The target was the GST N-terminal domain of Protein IN2-1 from Zea mays.

Target sequence: GTTRLYICYFCPFAQRAWVTRNLKGLQDKMELVAIDLQDKPAWYKDKVYAQGTVPSLEHDSEVRGESLDLIRYIDSNFDGPA

Starting minibinder sequence: SIELLIELLDIVQLVAGVKSKKEFKKNFKKMKKKLKKVEKKYPDEINIEDVDFEEFKEEFEKLFGKDKEEYMKKFNEILVKLLRKLLRR

Predicted starting complex, target first:
């Protein structure tokens, strides 16, 4: 399945998940998708994450939000250093 | 530990999204102070002494003036390097 981490370059909360992905060496397993919050595409809320916030993680056909919850999820469900 | 990573990510947020060099310098000093407290809490997992904070401060300061997207991409790269140094023994 497809694994995608949705971020905004300008959001500190999204940066937490982005840094965690990179620290664990998951660049090849977790695609980074940048969302422009100043011009947010309609498909993001409609098809990815109804809350419309970043970060969100699409994994195993589910989408999860909340930066701290995502950090814990990534740590638990993907191999790599802590 | 994941608890340490969460604390570190929260602390480095002090220098994220900062709009001026003046505010950055103030918050960078604050970040260093908080990192020293975390080292006391997790003495076996974090290593502050091998980190050249002046070098990282200079790297972050070079980002001011770049467009927003380039700024944040490079900022993330510098943060990853810093965190890797902090978490190594």
């Amino acid at each position: 399945g497809t694994t995608r981490l949705y971020i905004c370059y300008f959001c500190p909360f999204a940066q937490r998940a982005w840094v965690t992905r990179n620290l664990k060496g998951l660049q090849d397993k977790m695609e980074l998708v940048a969302i422009d919050l100043q011009d947010k595409p309609a498909w993001y809320k409609d098809k990815v994450y109804a809350q419309g916030t970043v970060p969100s993680l699409e994994h195993d056909s589910e989408v999860r939000g909340e930066s701290l919850d995502l950090i814990r999820y990534i740590d638990s469900n993907f191999d790599g250093p802590a | 530990s994941i608890e340490l990573l969460i604390e570190l990510l929260d602390i480095v947020q002090l220098v994220a999204g900062v709009k001026s060099k003046k505010e950055f310098k103030k918050n960078f000093k604050k970040m260093k102070k908080k990192l020293k407290k975390v080292e006391k809490k997790y003495p076996d997992e974090i290593n502050i002494e091998d980190v050249d904070f002046e070098e990282f401060k200079e790297e972050f300061e070079k980002l001011f003036g770049k467009d927003k997207e380039e700024y944040m991409k490079k900022f993330n790269e510098i943060l990853v390097k810093l965190l890797r140094k902090l978490l190594r023994r």

All structures and effects described here were computed from models of the interface, not measured.

The first variant carried Leu5Pro in the binder's helix 1, where leucine had grazed the target's Thr20, Leu23, Ile71 and Ala82. It was predicted to bind more weakly, so the starting design remained the parent sequence. Proline kept only the faint contact with Ala82. It lacks the backbone NH that helices use for hydrogen bonding, and may have distorted this one.

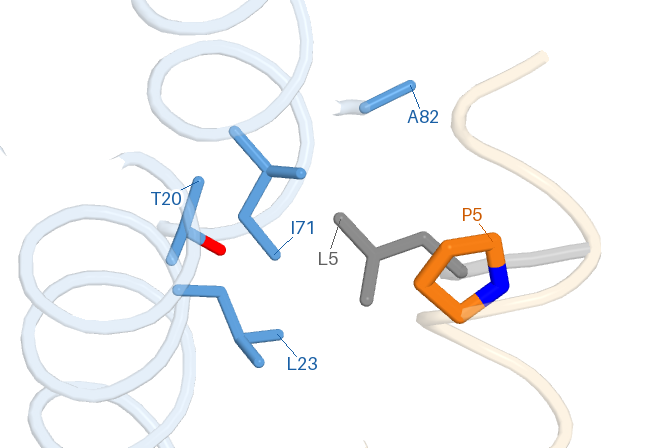
Leu5Pro, with the old side chain in gray, the new one in orange, and target residues Thr20, Leu23, Ile71 and Ala82 in blue. These views use one predicted model apiece and draw its polar contacts as dashes; some don't hold up in repeat predictions, and the text doesn't count them.

Ile2Tyr and Asp10Phe came next, both in helix 1. Ile2 had rested against the target's Ile71 and Asp75, while Asp10 had formed a salt bridge with its Arg16. Predicted binding was about the same, and neither mutation was kept. Tyr2 lay against target Ile71 and Arg72 and hydrogen-bonded to the backbone of Leu68, while Phe10 covered target Arg16 and Leu68. These contacts may have offset the lost charge pair.

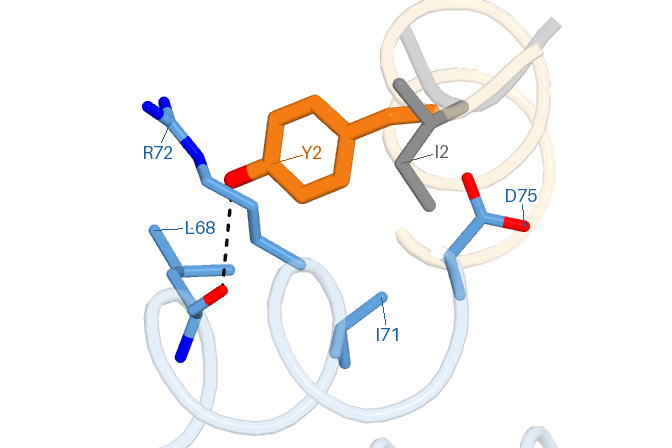
Ile2Tyr beside target residues Leu68, Ile71, Arg72 and Asp75.

Asp10Leu replaced the same salt-bridging aspartate, together with Leu87Ala at a loop residue that had brushed target Ala82. The variant was predicted to bind about as tightly as the parent sequence and was set aside. Leu10 hardly reached target Arg16, and Ala87 made no lasting contact. The salt bridge again appeared dispensable, though new hydrogen bonds elsewhere, to the target's Gln15 and Tyr9, may have compensated.

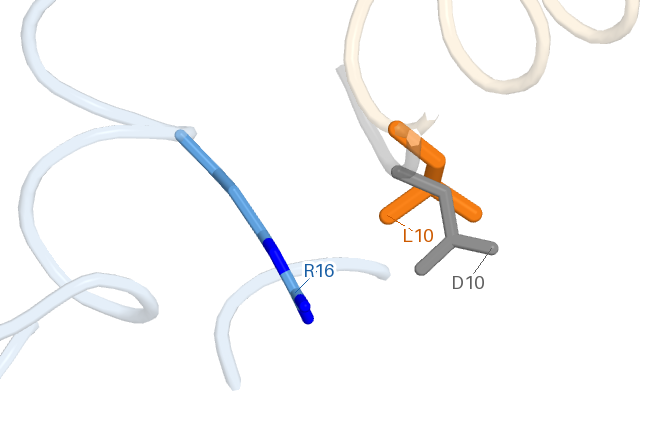
Asp10Leu with the target's Arg16.

Leu79Arg and Leu87Arg exchanged two leucines for long, positively charged side chains. Leu79, in helix 4, had packed against the target's Gln15 and Val19, and Leu87 had lightly touched its Ala82. This variant was predicted to bind more tightly and became the parent sequence. Arg79 hydrogen-bonded to target Gln15, and Arg87 to the backbone of target Ala82. The binder's Gln13 and Arg84 also gained hydrogen bonds, to target Gln15 and the Leu23 backbone respectively. Pairing with polar groups that leucine cannot satisfy probably helped, although neither arginine was tested alone.

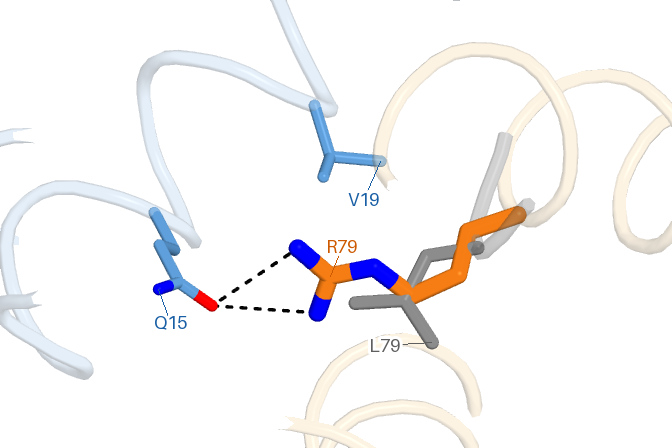
Leu79Arg next to target residues Gln15 and Val19.

Glu23Ala removed a charge from helix 2, at a position with no stable contact with the target. The model predicted weaker binding, and glutamate was retained. Alanine made no contact either, while the binder's Leu9 shifted from target Ile71 to Arg16. The contacts offered no clear explanation.

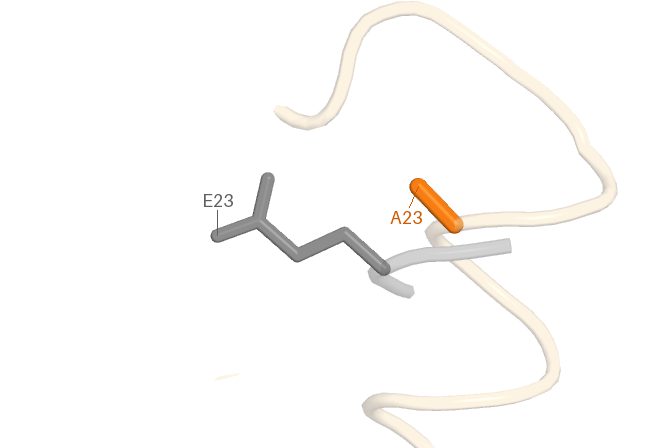
Glu23Ala, with no target residue near enough to be drawn.

In helix 4, Asn76Val was combined with Val80Asn. Asn76 had sat against the target's Trp18 and Val19, and Val80 against its Asn22 and Leu23. The pair was predicted to bind far more weakly and was discarded. No reliable bound arrangement emerged, so new contacts could not be assigned. Swapping the polar and nonpolar side chains may have spoiled their match to the target helix, but either mutation could have been responsible.

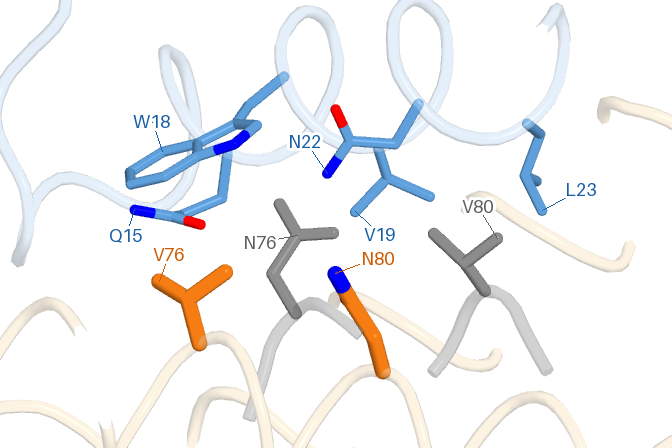
Asn76Val and Val80Asn with target residues Gln15, Trp18, Val19, Asn22 and Leu23.

Further along helix 4, Leu83Ile altered a residue that leaned on target Leu23. Binding was predicted to be weaker, so leucine stayed. Isoleucine still reached Leu23, and the contacts changed little overall. Because it branches closer to the backbone than leucine, it may have fitted this helical site less comfortably.

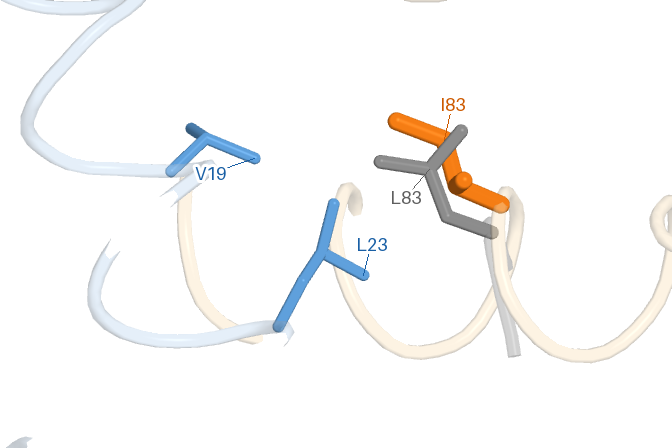
Leu83Ile near the target's Val19 and Leu23.

The next variant joined Ala16Pro in helix 1 with Glu69Ile in helix 4. Ala16 had just reached target Gln15, and Glu69 had lain against target Tyr9. Predicted binding was essentially unchanged, and the parent sequence stood. Pro16 had no persistent contact, while Ile69 touched both Tyr9 and Phe10 of the target. The binder's Met72 lost its contact with Tyr9, so gains and losses may have balanced.

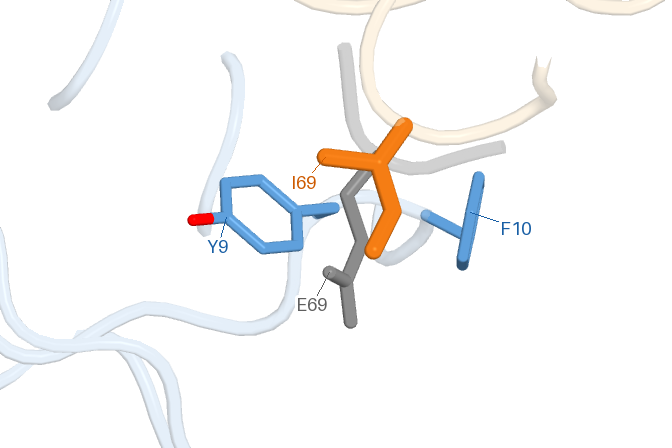
Glu69Ile with target residues Tyr9 and Phe10.

Met72Thr shortened a helix 4 side chain that had nestled among the target's Tyr9, Phe10 and Trp18. The variant was predicted to bind with similar strength and was not carried forward. Threonine met all three aromatic residues, which suggested that methionine's full length was unnecessary.

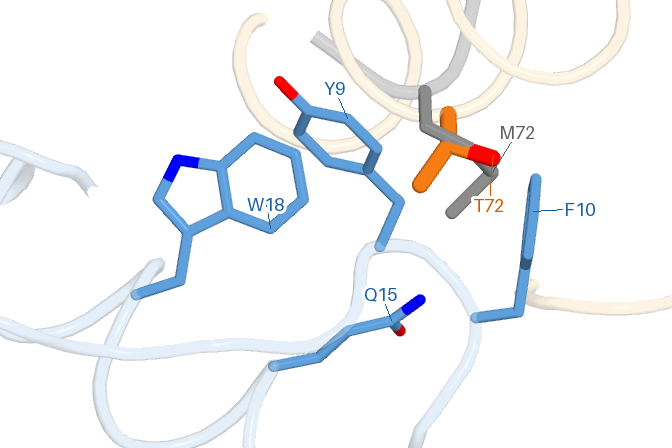
Met72Thr among target residues Tyr9, Phe10, Gln15 and Trp18.

Glu69Ile was then paired with Val12Ile. Glu69 had contacted target Tyr9, whereas Val12, in helix 1, had no regular partner on the target. The prediction showed little change in binding, and both mutations were left behind. Here Ile69 touched only Tyr9, and Ile12 stayed off the interface. The binder's Gln13 lost its contacts with target Pro12 and Gln15, which could have masked a benefit elsewhere.

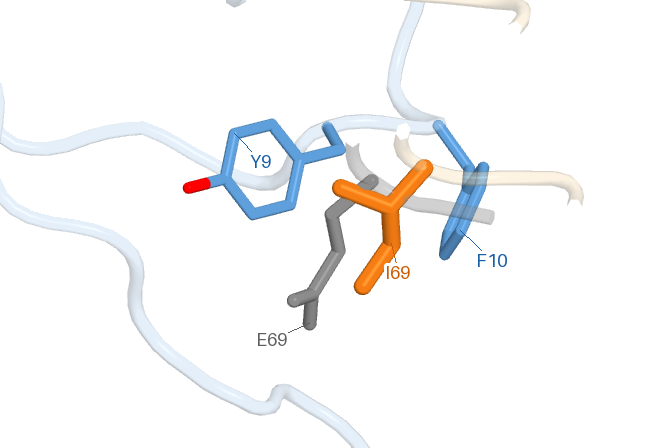
Glu69Ile beside the target's Tyr9 and Phe10.

Tyr71Lys and Lys81Arg changed two helix 4 residues, neither of which had consistently touched the target. The resulting design was predicted to bind more tightly, and both mutations entered the parent sequence. The new side chains also lacked steady contacts. Elsewhere, binder Gln13 gained packing against target Gln15, while Met72 drew away from target Tyr9 and Trp18. An indirect effect on how the helices sat was possible, but the contacts did not explain the gain.

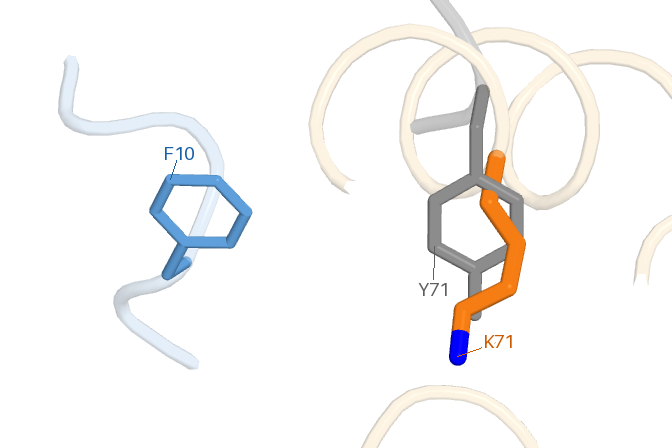
Tyr71Lys with the target's Phe10.

Val80Ile added one carbon to the helix 4 side chain lying against target Asn22 and Leu23. Much weaker binding was predicted, and the mutation was dropped. Ile80 kept both contacts and also reached target Val19, but the binder's Asn76 and Arg84 lost hydrogen bonds to target Asn22 and the Leu23 backbone, respectively. The site probably had little spare room, so that extra bulk disturbed the neighboring polar contacts.

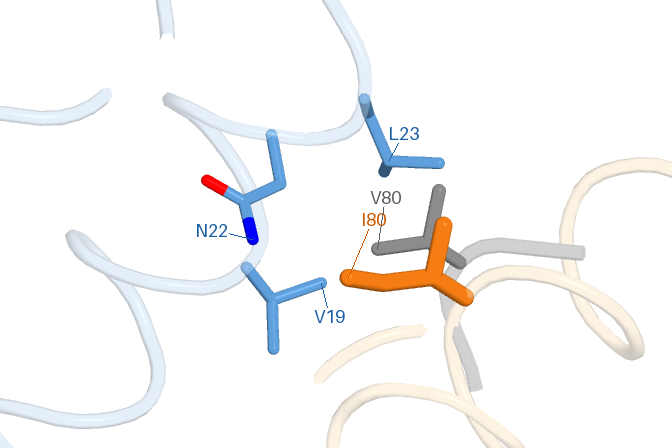
Val80Ile with target residues Val19, Asn22 and Leu23.

Gln13Met in helix 1 was tried alongside Arg87Leu in the terminal loop. Gln13 had packed against the target's Pro12 and Gln15 and hydrogen-bonded to the latter, while Arg87 had bonded to the backbone of target Ala82. This combination was predicted to bind more weakly and was not adopted. Met13 lay against target Pro12 and Arg16, and Leu87 only skimmed Ala82. Neither side chain could replace the lost hydrogen bond, a likely cost that could not be divided between them.

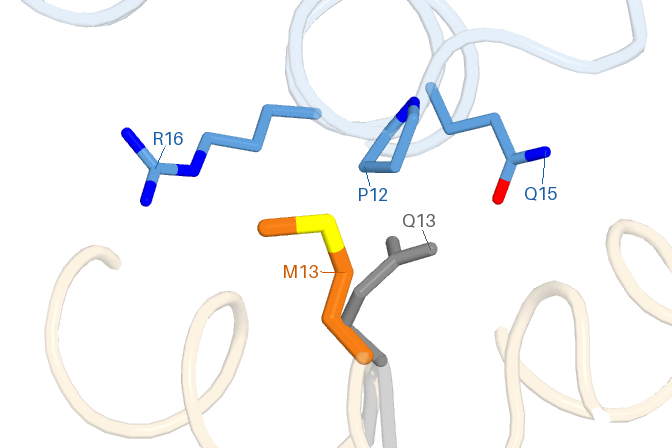
Gln13Met near target residues Pro12, Gln15 and Arg16.

Leu9Phe and Gln13Lys lay one turn apart in helix 1. Leu9 had contacted the target's Val19 and Ile71, and Gln13 its Pro12 and Gln15. The variant was predicted to bind much more weakly, leaving the parent sequence in place. Phe9 settled against target Gln15, Arg16 and Val19, while Lys13 brought its positive charge close to that of Arg16. Repulsion, the bulkier ring, or both may have been to blame.

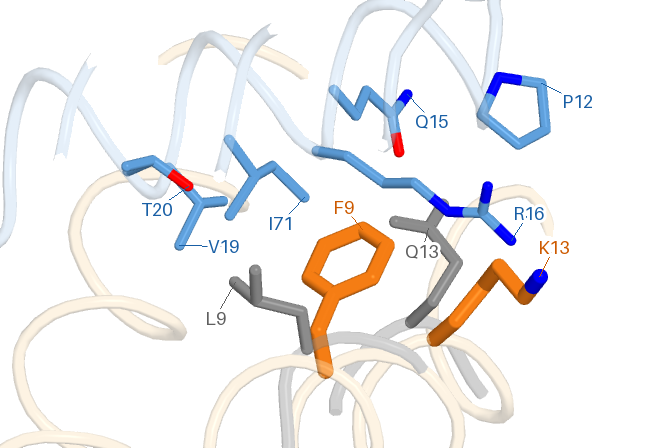
Leu9Phe and Gln13Lys with target residues Pro12, Gln15, Arg16, Val19, Thr20 and Ile71.

Ala16Pro was tested alone, replacing the alanine that had grazed target Gln15. Predicted binding hardly moved, and alanine was kept. Proline made the same faint contact. Helix 1 apparently tolerated it better here than at position 5.

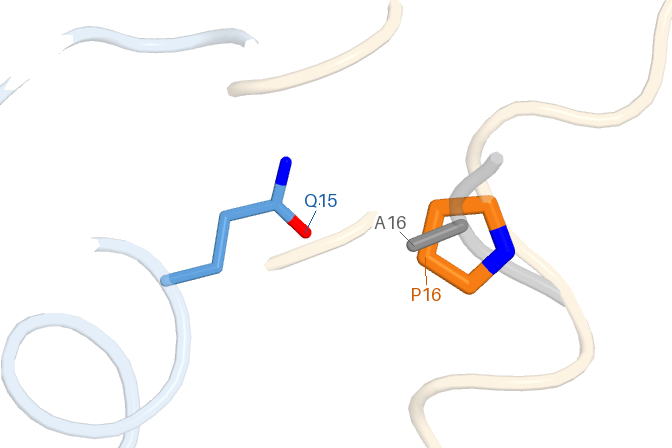
Ala16Pro beside the target's Gln15.

Ile2Lys and Gln13Glu introduced opposite charges into helix 1. In this parent sequence, Ile2 had rested on target Arg72 and Asp75, and Gln13 had engaged target Pro12 and Gln15. Binding was predicted to be far weaker, and the pair was rejected. Lys2 hydrogen-bonded to target Ser76 and Glu13 formed a salt bridge with target Arg16, but the hydrogen bond to Gln15 disappeared, as did a salt bridge between binder Glu3 and target Arg72. The new polar pairs seemed to be worth less than the contacts they displaced.

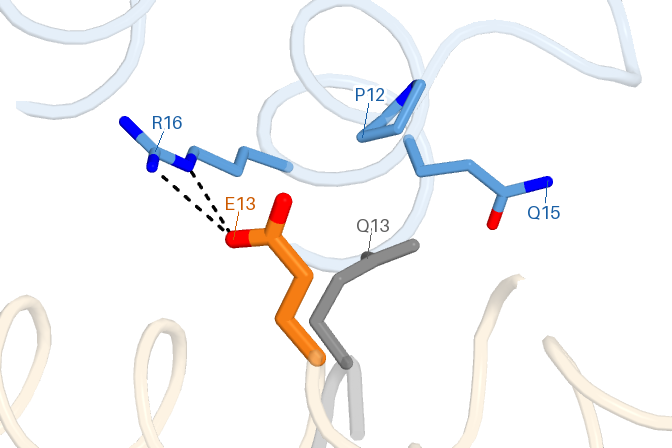
Gln13Glu with target residues Pro12, Gln15 and Arg16.

Glu69Ile was next made on its own, at the helix 4 glutamate that had lain against target Tyr9. The variant was predicted to bind more tightly and took over as the parent sequence. Ile69 packed against both target Tyr9 and Phe10, with no contacts changing elsewhere. A nonpolar side chain probably suited these aromatic rings better than a carboxylate did. In the two earlier variants with this mutation, the accompanying changes or the different parent sequence may have hidden its benefit.

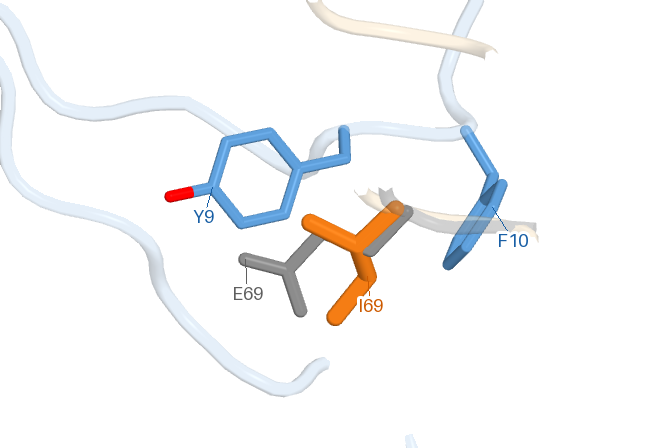
Glu69Ile next to target residues Tyr9 and Phe10.

Gln13Ile and Leu83Phe changed one residue on each contacting helix. Gln13 had touched target Pro12 and hydrogen-bonded to Gln15, while Leu83 had met target Leu23. Weaker binding was predicted, so neither was retained. Ile13 contacted target Pro12 and Arg16 without bonding to Gln15, and Phe83 remained on Leu23. The binder also lost the salt bridge from Glu3 to target Arg72 and the hydrogen bond from Asn76 to target Asn22. These polar losses plausibly contributed, though the two mutations were not separated.

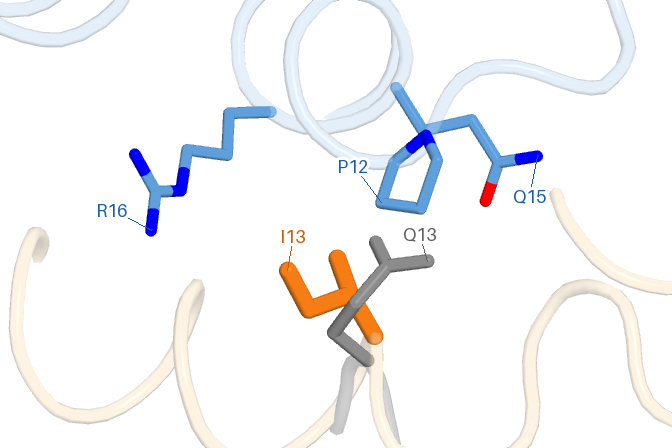
Gln13Ile beside the target's Pro12, Gln15 and Arg16.

Val80Lys placed a long, charged side chain where valine had packed against target Asn22 and Leu23. It was predicted to bind far more weakly and was not kept. The binder could no longer be placed on the target with confidence. As with the other replacements for this valine, the result was consistent with a snug site suited to a small nonpolar residue.

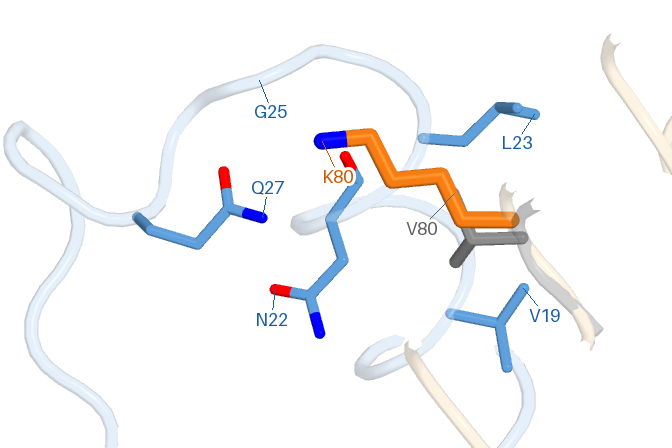
Val80Lys laid onto the parent sequence's pose, with target residues Val19, Asn22, Leu23, Gly25 and Gln27.

The best design overall carried Glu69Ile, Tyr71Lys, Leu79Arg, Lys81Arg and Leu87Arg. It was predicted to bind far more tightly than the starting design, and its interface was modelled with confidence.

Final sequence: SIELLIELLDIVQLVAGVKSKKEFKKNFKKMKKKLKKVEKKYPDEINIEDVDFEEFKEEFEKLFGKDKIEKMKKFNEIRVRLLRKLRRR

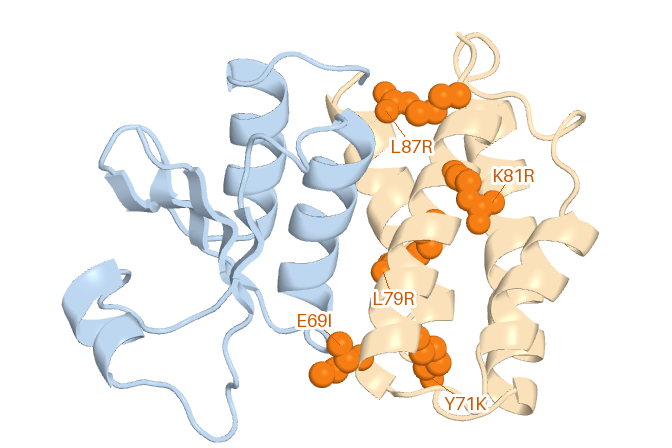
The final complex, with the target in pale blue, the binder in pale orange, and side chains that differ from the start as orange spheres.

The predictions favored a binder that met this target with helices 1 and 4, combining closely fitted nonpolar side chains with hydrogen bonds. On helix 4, they favored isoleucine at 69 against target Tyr9 and Phe10, a compact valine at 80 against target Asn22 and Leu23, and leucine at 83 on that same Leu23. On helix 1, Leu9 packed against target Val19 and Ile71, and Ile2 against target Arg72 and Asp75. The preferred polar contacts ran from binder Gln13 and Arg79 to target Gln15, from Asn76 and Arg84 to the target's Asn22 and Leu23 region, and from Arg87 to the backbone of target Ala82. Binder Lys71 and Arg81 helped as a pair for unclear reasons, while positions 10, 16 and 72 tolerated the changes tried.

The predictions argued most clearly against added bulk or charge at binder position 80, and also against proline at 5, alanine at 23 and isoleucine at 83. Every variant that replaced binder Gln13 fared worse, whether the new residue was nonpolar, positive or negative. Each also carried a second mutation, but keeping a neutral hydrogen-bonding side chain there appeared the safest choice.